Designing a minibinder against a LytTr DNA-binding domain-containing protein

The target was a LytTr DNA-binding domain-containing protein from Actinomycetes.

Target sequence: MSGVTSLVRRESISWVEAVGDYARLHAESGAHLVRIPLSTLESRWQEKGFARVHRSYLVALPMVTGLRATGGGTVVSIRANGASEAVELPVSRRQVRELKDRLVRDPLRQYRSPAVRDDA

Starting binder: QEIPLPEGLTRAELVALLRRIGAPPDTVYIFRVSIETEDGRIARFILVMEDNEVIGYEALNEAGRAEMERIVRELQ

Folding the sequences together gives this model.
Amino acid sequence: MSGVTSLVRRESISWVEAVGDYARLHAESGAHLVRIPLSTLESRWQEKGFARVHRSYLVALPMVTGLRATGGGTVVSIRANGASEAVELPVSRRQVRELKDRLVRDPLRQYRSPAVRDDA
Amino acid sequence: QEIPLPEGLTRAELVALLRRIGAPPDTVYIFRVSIETEDGRIARFILVMEDNEVIGYEALNEAGRAEMERIVRELQ
Repeated sequence: MSGVTSLVRRESISWVEAVGDYARLHAESGAHLVRIPLSTLESRWQEKGFARVHRSYLVALPMVTGLRATGGGTVVSIRANGASEAVELPVSRRQVRELKDRLVRDPLRQYRSPAVRDDA
Repeated sequence: QEIPLPEGLTRAELVALLRRIGAPPDTVYIFRVSIETEDGRIARFILVMEDNEVIGYEALNEAGRAEMERIVRELQ
């Protein structure tokens, strides 16, 4: 059995969830399950438009469509992305302020429209 | 997207291939690998790489754990 290589552009990943010892990468191509601590991805990608929002979730800021307060806390909405459906994720109380600040100050969010430009 | 690796690679050939592939800084590479060890066992493992660094790994058998450890050392 020969090896198989999957290539996942970081910019194609909308959100990541911790599943036991694994990270599930939710990308345009679908879900990819890899054995990497979420903290490792957080550290590598925090300067690349990703934010930790919960002990179990890391999100791509350009994919965020909304932030909503509920009676049980704050949820963040993530746009649909190819084979990855739109989702709402809980945001831990400790992360809410920083997430709000990054959403206001992250210029990449304003310039990362869907791939409409390639059709022009 | 999946790209097959060549069959029958030795450890040295796999390390050379992984170094040559090298990744743009914006790409996560997920390698599912099977190689034959010097003692005739088949080592199976997954390596995850970004920016020419191993960022994650999973042994799929005991021989795979030993080979991963060697490969990670060689790639550092």

All structures and binding changes here were computed, not measured.

1. Binder Glu50, on strand 3, was swapped to Ser. The glutamate had formed salt bridges with target Arg10 and Arg44 and a hydrogen bond with Trp45. The modeled complex suggested much looser binding, and the starting design remained the current lead. The variant could not be placed reliably, probably because a short, neutral serine could not replace those charge pairs.

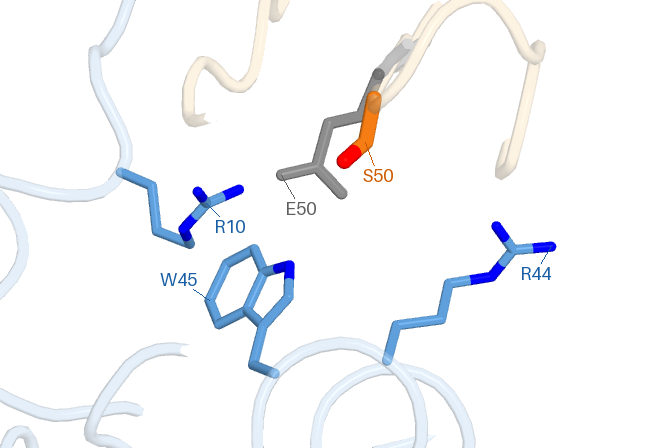
Binder Glu50 (gray) to Ser (orange), with target Arg10, Arg44 and Trp45 (blue). Throughout, dashed lines are the polar contacts of just the one model drawn; the text goes by what most predictions agree on, which may be fewer bonds.

2. Pro25 to Asn and Tyr29 to Ile changed binder residues that had grazed target Arg10 and rested against target Leu7, respectively. In prediction, this variant looked like a wash and was dropped. Asn25 made no lasting contact, while Ile29 still met target Leu7, suggesting that this contact needed no aromatic ring.

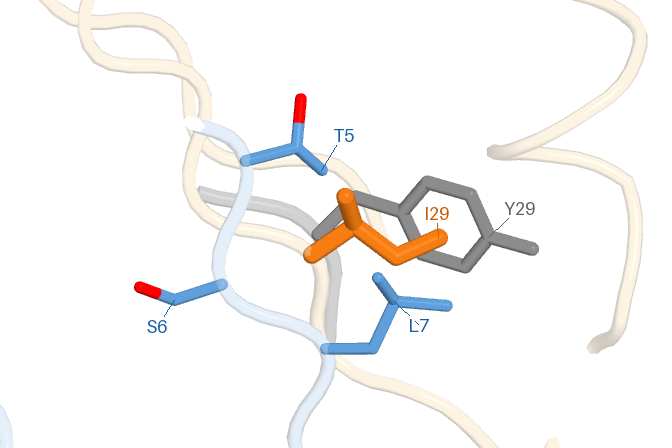
Tyr29 to Ile, with target Thr5, Ser6 and Leu7.

3. Binder Tyr57, on strand 4 and just brushing target Arg35, was swapped to Glu. This variant was a stronger predicted binder and became the current lead. Glu57 also only brushed the arginine, so contacts did not explain the gain, though longer-range charge attraction may have helped.

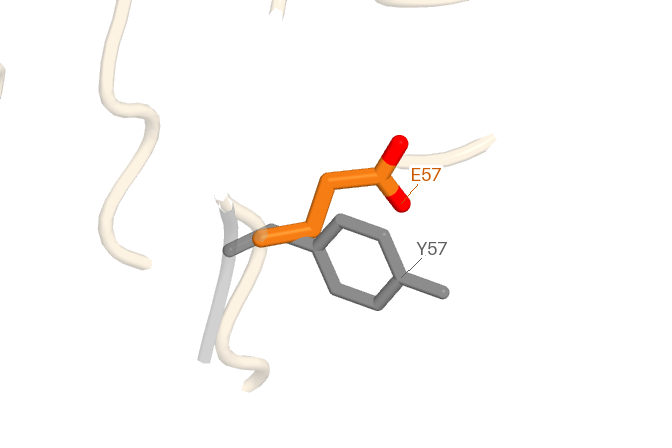
Tyr57 to Glu, with no target residue near enough to draw.

4. Val33 to Tyr accompanied Glu50 to Gln. The valine had grazed target Ser2 and Gly3, and the glutamate had paired with target Arg10 and Arg44. As a result of these swaps, much predicted affinity was lost. No reliable binding arrangement emerged. Glutamine resembles glutamate without its charge, again implicating the salt bridges, although bulky Tyr33 could have contributed.

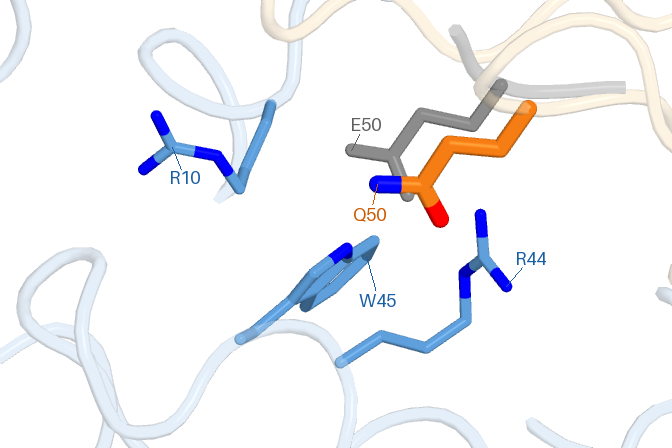
Glu50 to Gln, with target Arg10, Arg44 and Trp45.

5. Binder Ile30, on strand 2 against target Ser6, His32 and Val34, was swapped to Leu. The model suggested far looser binding than the current lead's. Leu30 kept those contacts and reached target Val8, which binder Val28 stopped touching. The site probably favored isoleucine's particular shape over hydrophobicity alone.

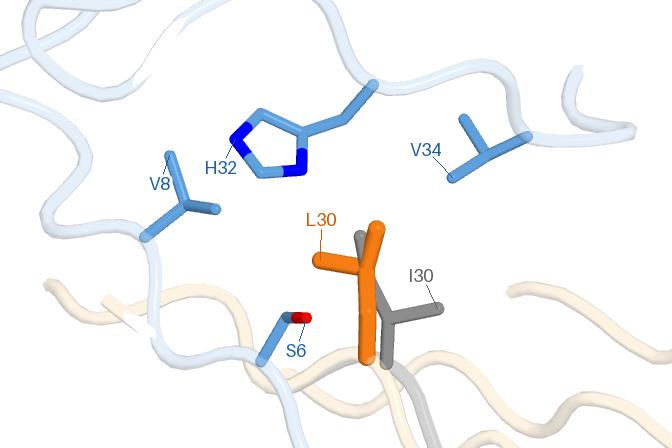
Ile30 to Leu, with target Ser6, Val8, His32 and Val34.

6. Glu7 to Val came with Arg32 to Glu. Binder Glu7 had lain against target Met1, and binder Arg32 had hydrogen-bonded to target Val4, backbone to backbone. Predicted binding looked about unchanged, and the current lead stayed. Val7 only skimmed the target, while Glu32 kept the backbone bond, which needs no particular side-chain charge.

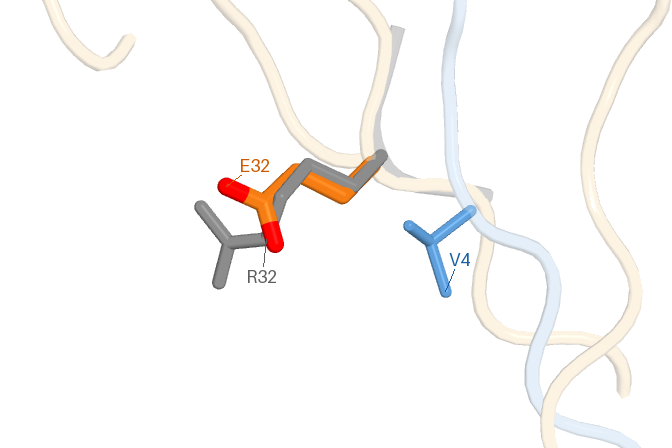
Arg32 to Glu, with target Val4.

7. This variant combined Glu2 to Trp, Ile30 to Arg and Glu57 to Asp. The old residues had touched target Val4, the patch around His32 and, faintly, Arg35, respectively. It was a far weaker predicted binder. Arg30 hydrogen-bonded to target Leu33's backbone but lost the packing on Ser6 and His32, and binder Gln1, Ile3 and Phe31 lost contacts. A long, charged side chain plausibly disrupted this snug site, though no swap was isolated.

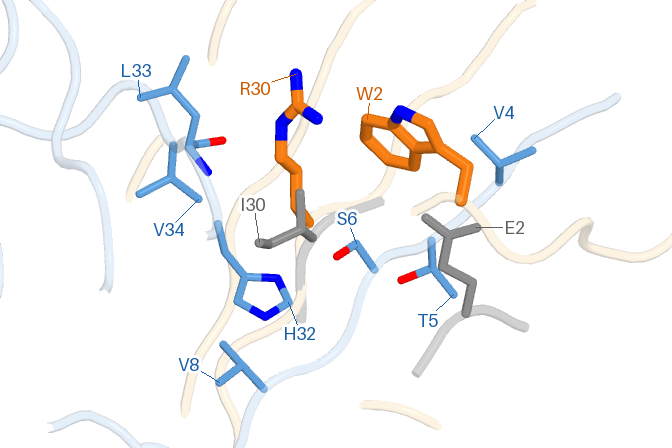
Ile30 to Arg and Glu2 to Trp, with target residues including Val4, Ser6, His32 and Leu33.

8. Binder Arg32, the backbone partner of target Val4, was swapped to Trp. Predicted affinity was lost as a result. The backbone bond survived, but binder Val28 lost contact with target Val8. Since glutamate had seemed tolerable here, bulk was a likelier cause than lost charge.

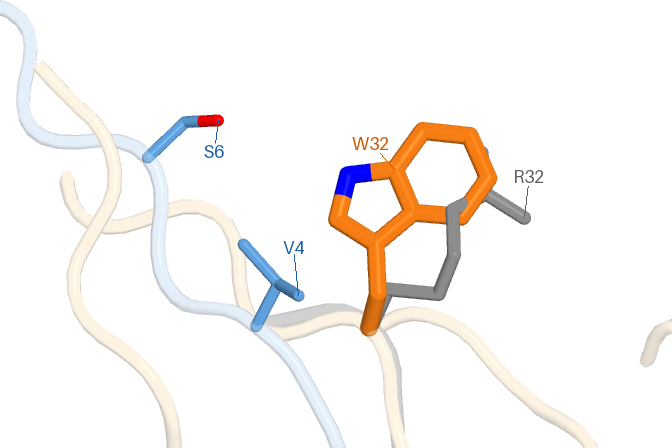
Arg32 to Trp, with target Val4 and Ser6.

9. Asp26 to Tyr, Val28 to Pro and Val48 to Ala came together. On the target, the aspartate had paired with Arg10, the first valine had contacted Val8 and Trp45, and the second Val34 and Ile36. Modeling suggested much looser binding, with no dependable placement. Proline lacks the amide hydrogen used in strand pairing, a possible cause alongside the lost charge and packing.

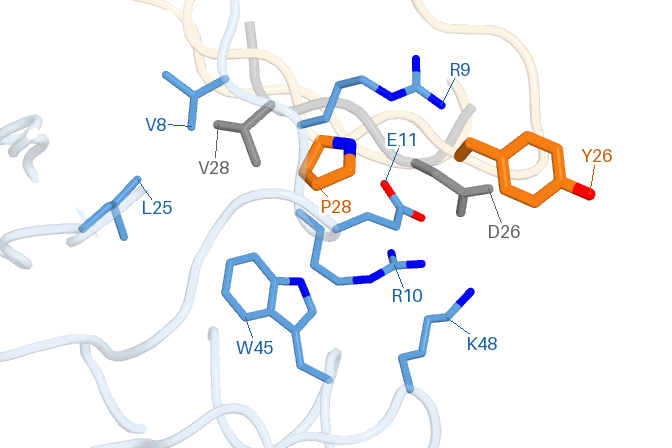
Val28 to Pro and Asp26 to Tyr, with target residues including Val8, Arg10 and Trp45.

10. The swaps were Gln1 to Met, Asp26 to Gly and Thr27 to Ile. On the target, the glutamine had bonded to Leu7's backbone, the aspartate had paired with Arg10 near Glu11, and the threonine had touched Leu7 and Arg9. In prediction this looked like an improvement, and it became the current lead. The backbone bonds persisted, and Ile27 lay against target Leu7. Gly26 gave up the salt bridge, but relief from repulsion by target Glu11, or more hydrophobic packing, may have outweighed that.

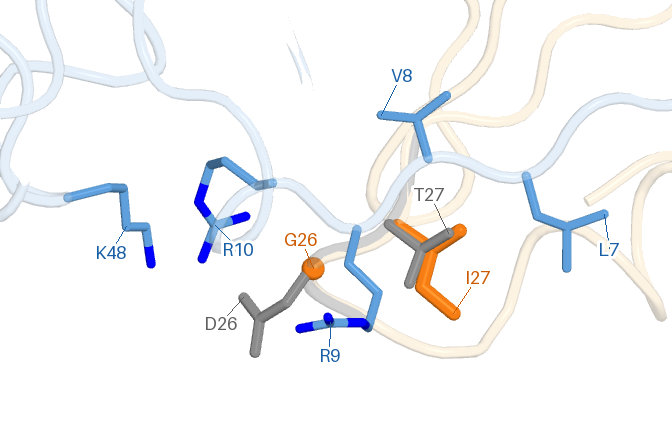
Asp26 to Gly and Thr27 to Ile, with target residues including Leu7, Arg9 and Arg10.

11. Binder Met1 to Gln accompanied Ile30 to Val. The methionine had bonded to target Leu7's backbone, and the isoleucine had contacted target Ser6, His32 and Val34. This variant was a weaker predicted binder than the current lead. Gln1 lost its backbone bond, and the smaller Val30 packed only against target Val34. Either loss could have mattered.

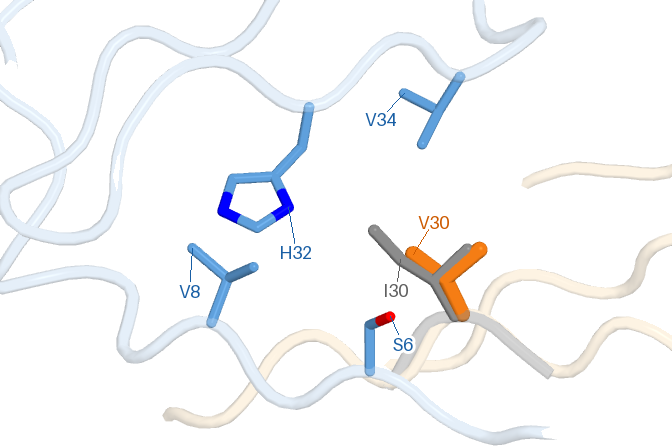
Ile30 to Val, with target Ser6, Val8, His32 and Val34.

12. Leu5 to Ala, Glu57 to Met and Glu58 to Asp were combined. The old residues had touched target Gly3, grazed Arg35, and engaged Tyr22 and Arg35, respectively. These swaps cost much predicted affinity. The contacts did not explain why: they persisted, and Asp58 even added a salt bridge to target Arg35.

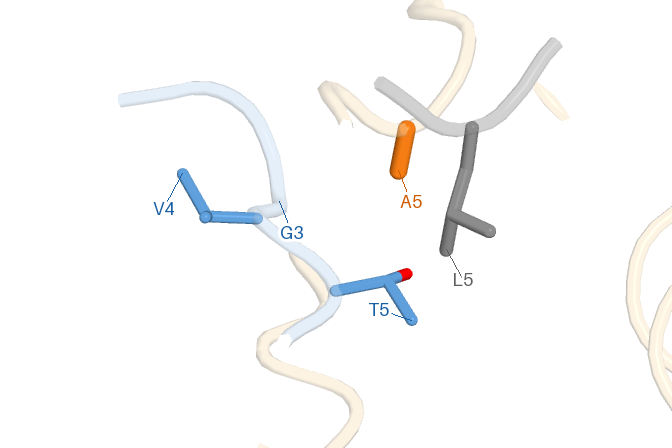
Leu5 to Ala, with target Gly3, Val4 and Thr5.

13. Ile30 to Met and Arg32 to Glu altered the binder's backbone partners for target Ser6 and Val4. The modeled complex suggested looser binding. Both backbone bonds held, but Met30 traded target His32 for Leu7 and Val8. Glu32 had seemed harmless earlier, making methionine's different shape the likelier cause.

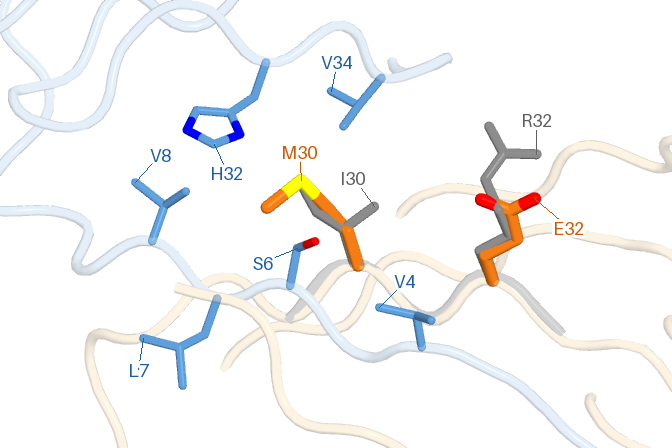
Ile30 to Met and Arg32 to Glu, with target residues including Val4, Ser6, His32 and Val34.

14. Binder Met1 to Arg, Ile3 to Trp and Gly26 to Met changed the backbone partners of target Leu7, Thr5 and Arg10. The prediction looked like a large step backward. Those bonds remained, and binder Asp51 gained a salt bridge to target Arg44, but binder Ile30 stopped packing against target Ser6. The larger side chains may have strained the fit.

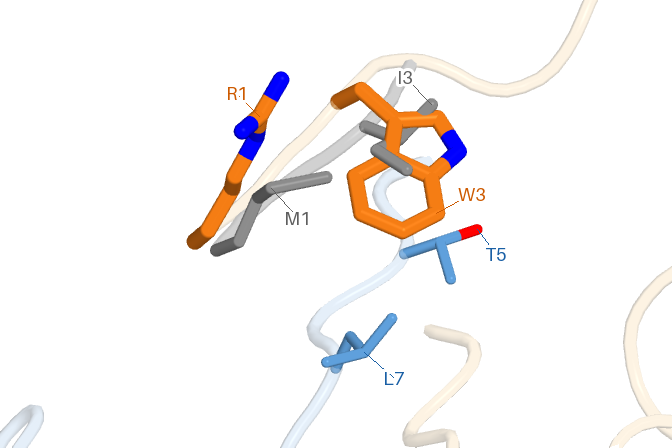
Ile3 to Trp and Met1 to Arg, with target Thr5 and Leu7.

15. Binder Val33, then resting against target Met1, was swapped to Ile. This variant was predicted to bind about equally well and was not kept. Ile33 only skimmed target Ser2 and Gly3, suggesting that its extra carbon added little.

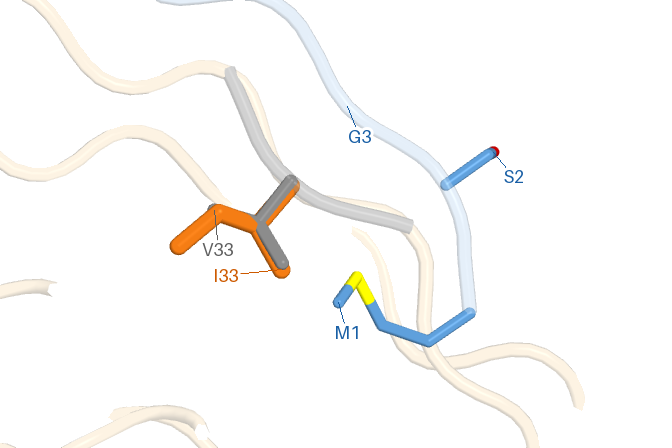
Val33 to Ile, with target Met1, Ser2 and Gly3.

16. Leu17 to Tyr came with Tyr29 to Ala. Binder Leu17, on helix 1, had made no lasting target contact, while Tyr29 had covered target Thr5 and Leu7. Predicted affinity was gained, and the variant became the current lead. Tyr17 hydrogen-bonded to target Thr5, Ala29 made little contact, and nearby packing shifted. Shrinking one side chain may have made room for the other, but neither swap was tested alone.

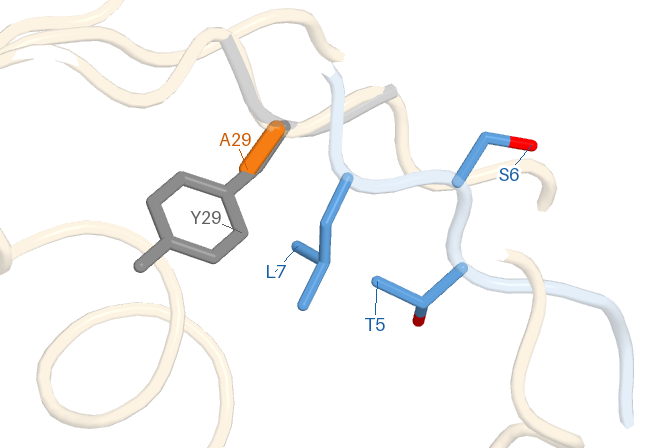
Tyr29 to Ala, with target Thr5, Ser6 and Leu7.

17. The binder swaps were Arg44 to Met and Glu53 to Asp. That arginine had made no lasting target contact, while the glutamate had paired with the target's own Arg44. The model suggested looser binding. Asp53 kept the salt bridge and added packing, so the contacts left the loss unexplained.

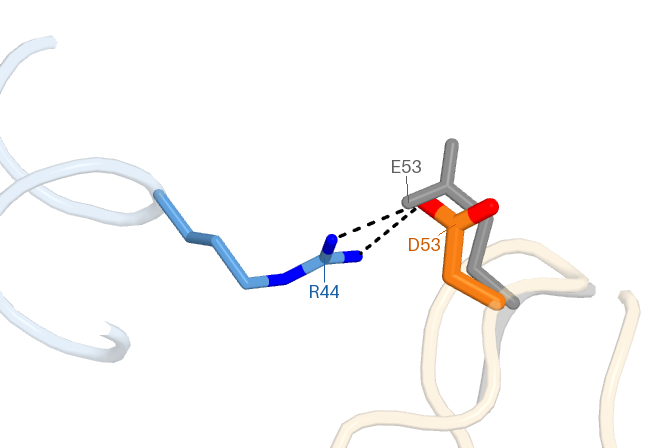
Glu53 to Asp, with target Arg44.

The best design was variant 16, predicted to bind far better than the start. It carried Gln1 to Met, Leu17 to Tyr, Asp26 to Gly, Thr27 to Ile, Tyr29 to Ala and Tyr57 to Glu.

Final binder: MEIPLPEGLTRAELVAYLRRIGAPPGIVAIFRVSIETEDGRIARFILVMEDNEVIGEEALNEAGRAEMERIVRELQ

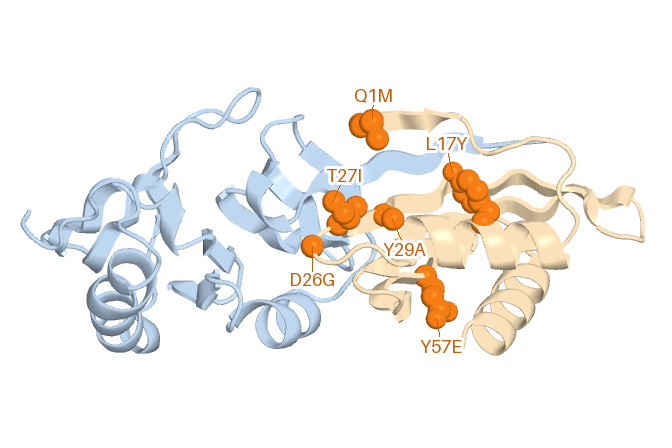
The final complex, with the target pale blue, the binder pale orange and changed side chains as orange spheres.

The predictions favored a binder whose first two strands paired with the target's N-terminal strand, with hydrophobic Ile3, Val28 and especially Ile30 supplying packing. Binder Val48 and Ile55 covered target Ile36. They also favored glutamates at binder positions 50, 53 and 58, facing target arginines, and at nearby 57. Binder Met1, Gly26 and Ile27 were favored as a group, as was hydrogen-bonding Tyr17 with small Ala29. The predictions argued against replacing Ile30 or placing tryptophan at 32 and, less directly, against neutralizing Glu50, shortening Glu53 or Glu58, putting proline at 28 or crowding the first strand.